User: The target is a TonB C-terminal domain-containing protein from Gammaproteobacteria, possibly just one domain of it: MAQVKQSRKKRDRYMATLLARIESKKHYPAAARRGNVQGRIGVSFTMACNGAISNLRVNKGHALLSRAAKSAVIAAKPLPKPPKGVKCPKKIRFTMSFRLNE

The starting binder is a nanobody: EVQLVESGGGLVQAGGFLRLSCELRGSTSRIYAMAWFRQAPGKEREFVAGMLDGTDYAEFVKGRFTISRDNAKSTVYLQMSSLKPEDTAIYFCARGRPSIFGTGDDFYEYWGRGTQVTVSS

Where does it sit?

Advisor: Numbering each chain sequentially, rather than by an antibody scheme, the site spans a helical face of the target, including M15, L19 and E23, and strands carrying R40 and K90 to S97. The binder's CDR3 lies across both, while CDR2 meets the target's R40 and R99. Every structure and binding effect here is computed, not measured.

User: Is the S99K+F107P variant likely to gain or lose affinity?

Advisor: Likely to lose a great deal. No reliable complex is predicted. In CDR3, the binder's S99 originally hydrogen-bonds to the target's E23, K26 and S97, and F107 rests against the target's L19, R93 and F94. Either replacement could be responsible.

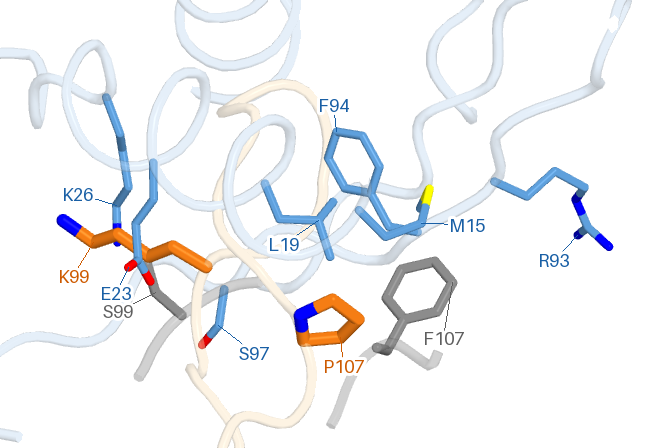
S99K+F107P overlaid on the earlier pose near the target's L19, E23, K26 and F94, with old side chains gray, new ones orange and target residues blue. The close-ups each come from a single predicted structure, whose polar contacts are dashed; some don't hold up in repeat predictions, and the text doesn't count them.

User: How does S99E rate as a modification?

Advisor: Very harmful, most likely, with no dependable placement of the binder. Glutamate would replace a compact hydroxyl with a longer, negative side chain that may repel the target's E23.

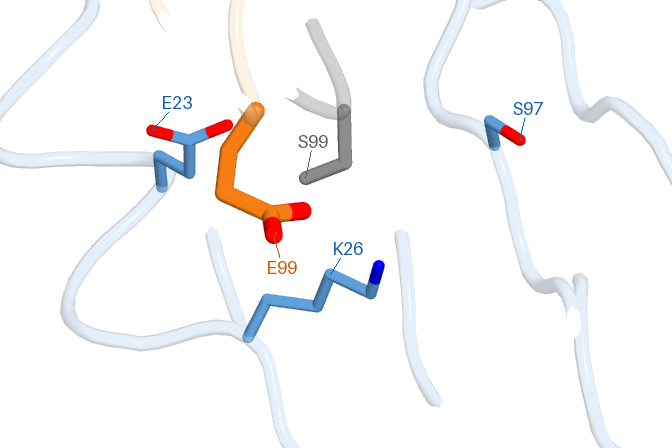
S99E overlaid on the earlier pose beside the target's E23, K26 and S97.

User: Would the binder bind better or worse after D53S+P98N?

Advisor: Far worse, by prediction, and its position becomes uncertain. The binder's D53, in CDR2, forms a salt bridge with the target's R99 and hydrogen bonds with R40 and S97. Its P98, in CDR3, leans on the target's E23. Losing the charge or the proline's rigidity could each matter.

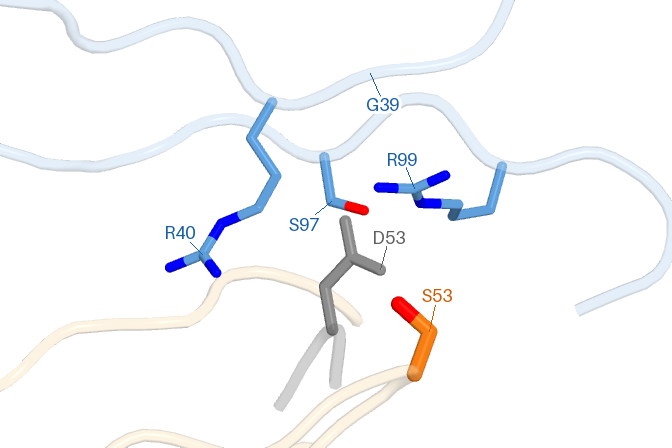
D53S overlaid on the earlier pose near the target's R40, S97 and R99.

User: Does S99K alone lose affinity?

Advisor: Yes, a large loss is predicted. The binder shifts, and its K99 merely grazes the target's T95, with serine's hydrogen bonds gone. Since both charges fare badly here, the position probably needs something small.

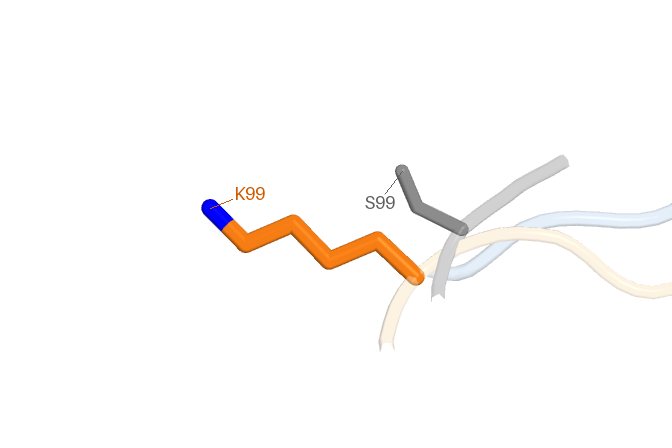
S99K with the old binder overlaid on the new pose, and no target residue near enough to draw.

User: Is F101Y likely to gain or lose affinity?

Advisor: Likely to lose it. This CDR3 residue keeps its backbone hydrogen bond with the target's T95, but the ring no longer lies against R40, T95 and S97. The added hydroxyl may be hard to accommodate there.

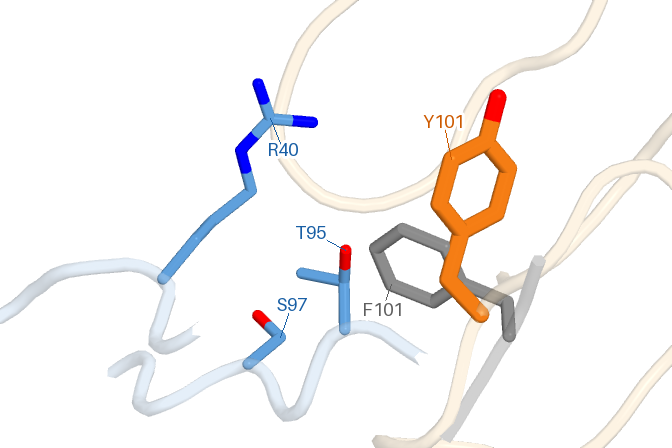
F101Y beside the target's R40, T95 and S97.

User: How would you rate R97M+I100N?

Advisor: Strongly harmful, most likely; the model finds no convincing arrangement. In CDR3, the binder's R97 lies along the target's L19 and A20 and pairs with E23, while I100 nestles among the target's I22, E23, F94 and M96. Polar asparagine plausibly suits that greasy patch poorly, though the salt bridge is removed too.

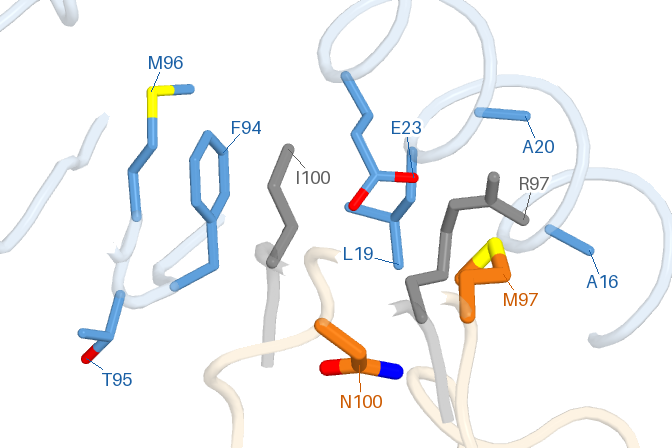
R97M+I100N overlaid on the earlier pose near the target's L19, E23, F94 and M96.

User: Is binding better or worse after I100W?

Advisor: Much worse, apparently, with no reliable complex modelled. Tryptophan is hydrophobic but probably too bulky for the space isoleucine fills between the target's helix and strand.

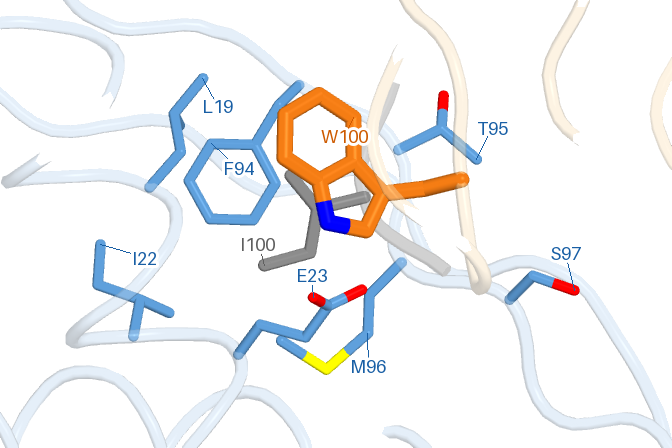
I100W overlaid on the earlier pose among the target's I22, E23, F94 and M96.

User: Does D53T+I100V lose affinity?

Advisor: Yes, a steep loss is expected, and the binder's placement is unresolved. Threonine cannot keep the salt bridge to the target's R99, and valine offers one carbon fewer to the patch around the target's F94. Their effects cannot be separated.

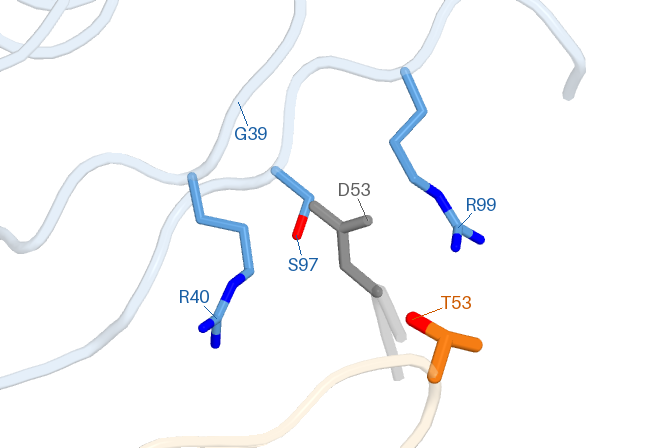
D53T near the target's R40, S97 and R99.

User: What is the likely effect of F107E on affinity?

Advisor: A large predicted loss. The binder adopts a different pose, in which its E107 pairs with the target's K90 and abandons L19, R93 and F94. A salt bridge seems a poor substitute for covering that largely hydrophobic surface.

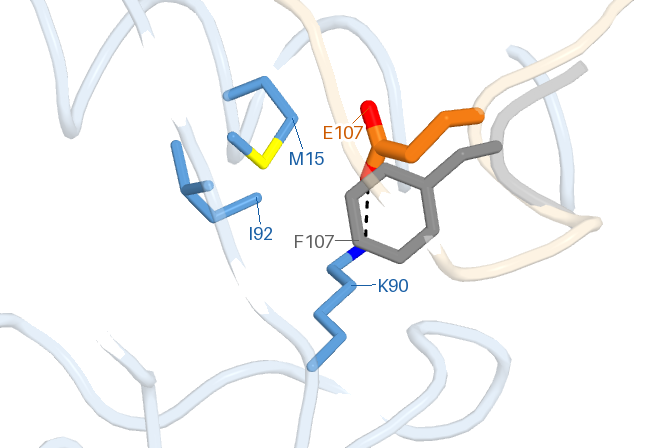
F107E near the target's M15, K90 and I92, with the old binder overlaid on the new pose.

User: Rate D106Y+F107V.

Advisor: Very harmful, most likely, and no trustworthy pose emerges. The binder's D106, in CDR3, touches the target's M15 and forms a salt bridge with K90. Tyrosine removes that charge, while valine may be too short to reach the target's L19 and F94. Either could explain it.

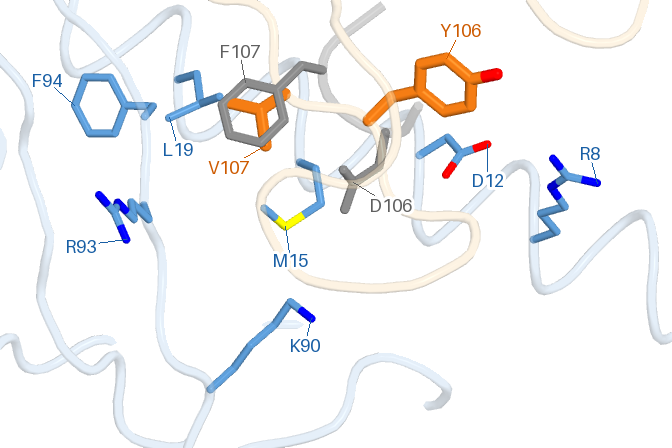
D106Y+F107V near the target's M15, L19, K90 and F94.

User: Would the binder do better or worse with F107M?

Advisor: Better, by prediction, so this becomes the incumbent. Methionine keeps contact with the target's L19 and F94 but gives up R93. Meanwhile, the binder's D53 switches its salt bridge from the target's R99 to R40 and loses its backbone hydrogen bond to R40. The contacts don't clearly explain the gain, though a flexible hydrophobic chain may fit more comfortably than a rigid ring.

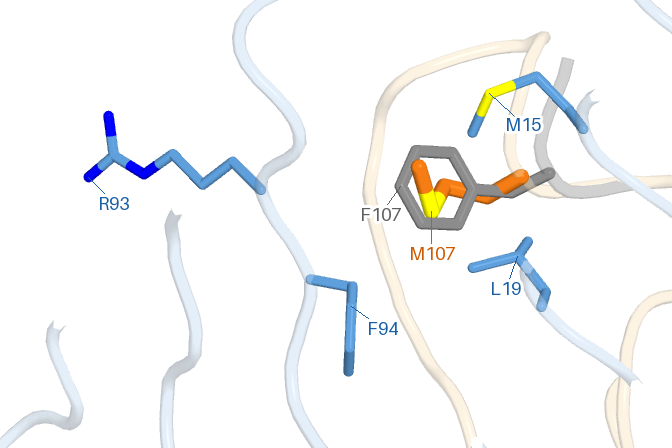
F107M beside the target's M15, L19, R93 and F94.

User: On that incumbent, does G54D+D56N lose affinity?

Advisor: No, it is predicted to gain, and both mutations join F107M in the incumbent. In CDR2, the binder's G54 hardly reaches the target's R40, whereas D54 lies against it and forms a salt bridge. N56 gives up the bridge D56 had with that arginine, and the binder's D53 returns to the target's R99. Giving each arginine its own adjacent aspartate may help, but neither mutation is tested alone.

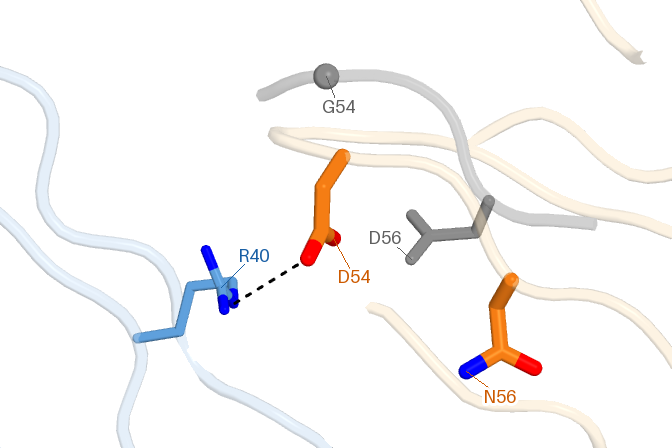
G54D+D56N beside the target's R40.

User: Is I31V+S99T likely to gain or lose affinity?

Advisor: Likely neither; affinity probably holds, and the incumbent stays. The binder's T99 preserves the hydrogen bonds to the target's E23 and S97, though it leans on E23 instead of K26. That fits a preference for a small hydroxyl side chain. In CDR1, V31 loses only a glancing contact with the target's R99.

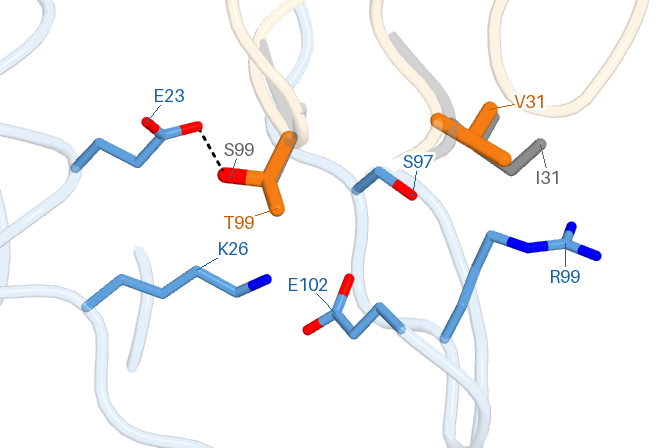
I31V+S99T near the target's E23, K26, S97 and R99.

User: How does L52K+D53T rate?

Advisor: Severely harmful, most likely. The binder's T53 only brushes the target's R40, losing the hydrogen bond to S97 and the salt bridge to R99. Its K52, like the leucine it replaces, makes little contact, but adds positive charge near the target's arginines. Both changes may contribute.

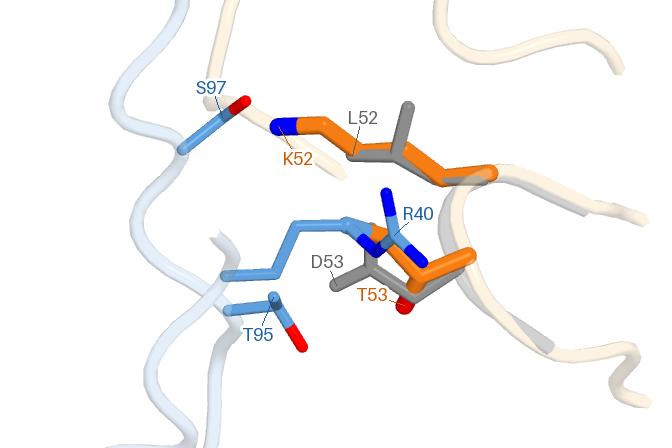
L52K+D53T near the target's R40, T95 and S97, with the old binder overlaid on the new pose.

User: Would binding be better or worse after R97F?

Advisor: Neither, it should be similar, so the incumbent stands. The binder loses its salt bridge to the target's E23, but the ring covers A16, L19 and A20, and the binder's S99 regains a hydrogen bond to the target's K26. Hydrophobic contact with the helix appears able to stand in for the charge.

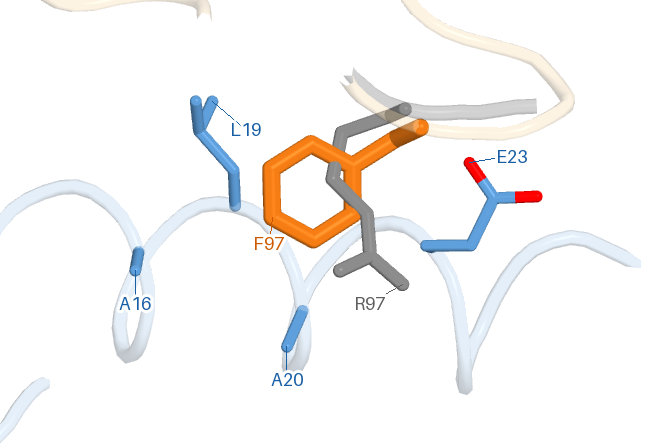
R97F against the target's A16, L19, A20 and E23.

User: Does D54Y+R97Y lose affinity?

Advisor: No, predicted affinity is about preserved, and the incumbent is kept. The binder's Y54 still lies against the target's R40, trading the salt bridge for a hydrogen bond to T95. Its Y97 covers the target's L19 and A20 without pairing with E23. The binder's D53 also loses its bridge to the target's R99, so these individual charge pairs seem replaceable in this setting.

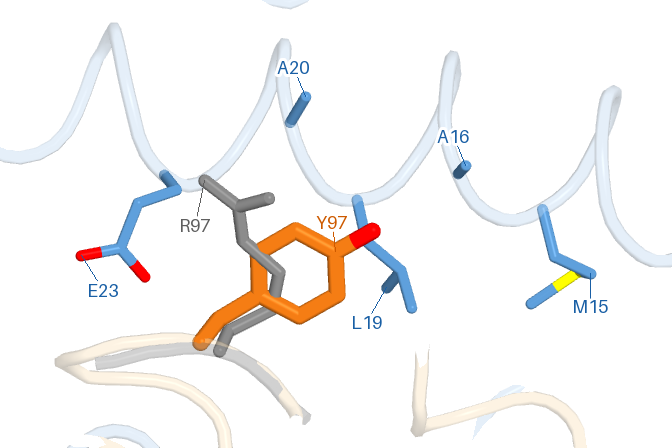
R97Y near the target's A16, L19, A20 and E23.

User: Is L52I likely to gain or lose affinity?

Advisor: Likely to lose it. The binder's L52 only skims the target's S97 and R99, and I52 makes no lasting contact. The neighboring D53 loses its salt bridge to the target's R99. Branching nearer the backbone may disturb CDR2, but that bridge also disappears in the previous trial without evident cost, so the explanation is incomplete.

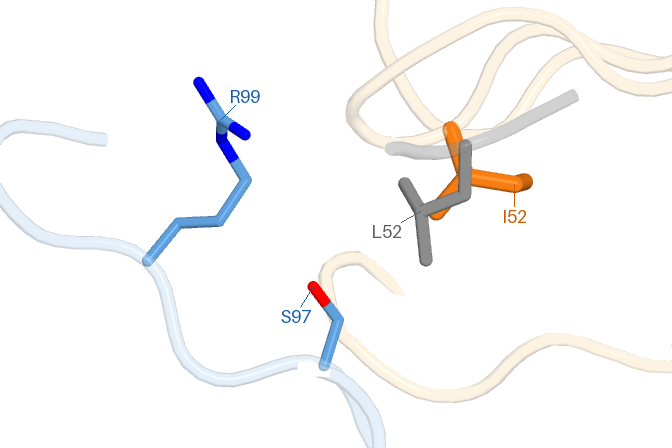
L52I near the target's S97 and R99.

User: Which design is best overall?

Advisor: The incumbent carrying G54D+D56N+F107M, which is predicted to bind far better than the start and has a confidently modelled interface: EVQLVESGGGLVQAGGFLRLSCELRGSTSRIYAMAWFRQAPGKEREFVAGMLDDTNYAEFVKGRFTISRDNAKSTVYLQMSSLKPEDTAIYFCARGRPSIFGTGDDMYEYWGRGTQVTVSS

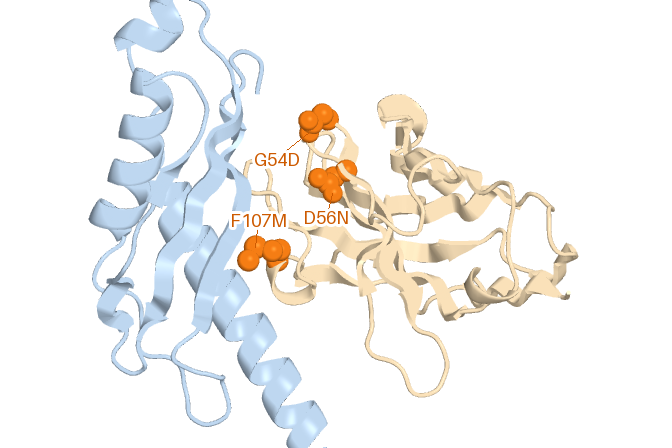
The final complex, with the target pale blue, the binder pale orange and the side chains that differ from the start as orange spheres.

User: What does this target want from a binder?

Advisor: The predictions favor a CDR3 that grips both helix and strand. Binder position 99 suits serine, or apparently threonine, hydrogen-bonding to the target's E23, while the backbone at binder positions 99 and 101 pairs with the target's S97 and T95. Around the target's L19 and F94, they favor isoleucine at binder position 100 and methionine over phenylalanine at 107. Binder position 97 accepts arginine or an aromatic ring along the helix.

At the positively charged edges, the best design sets the binder's D53 and D54 against the target's R99 and R40, and its D106 against the target's K90. Tyrosine appears tolerable at 54. Every variant replacing D53 or D106 fares far worse, though always with a second mutation present.

On the binder, the predictions argue against long charged side chains at 99, tryptophan at 100, tyrosine at 101, glutamate at 107 and isoleucine at 52.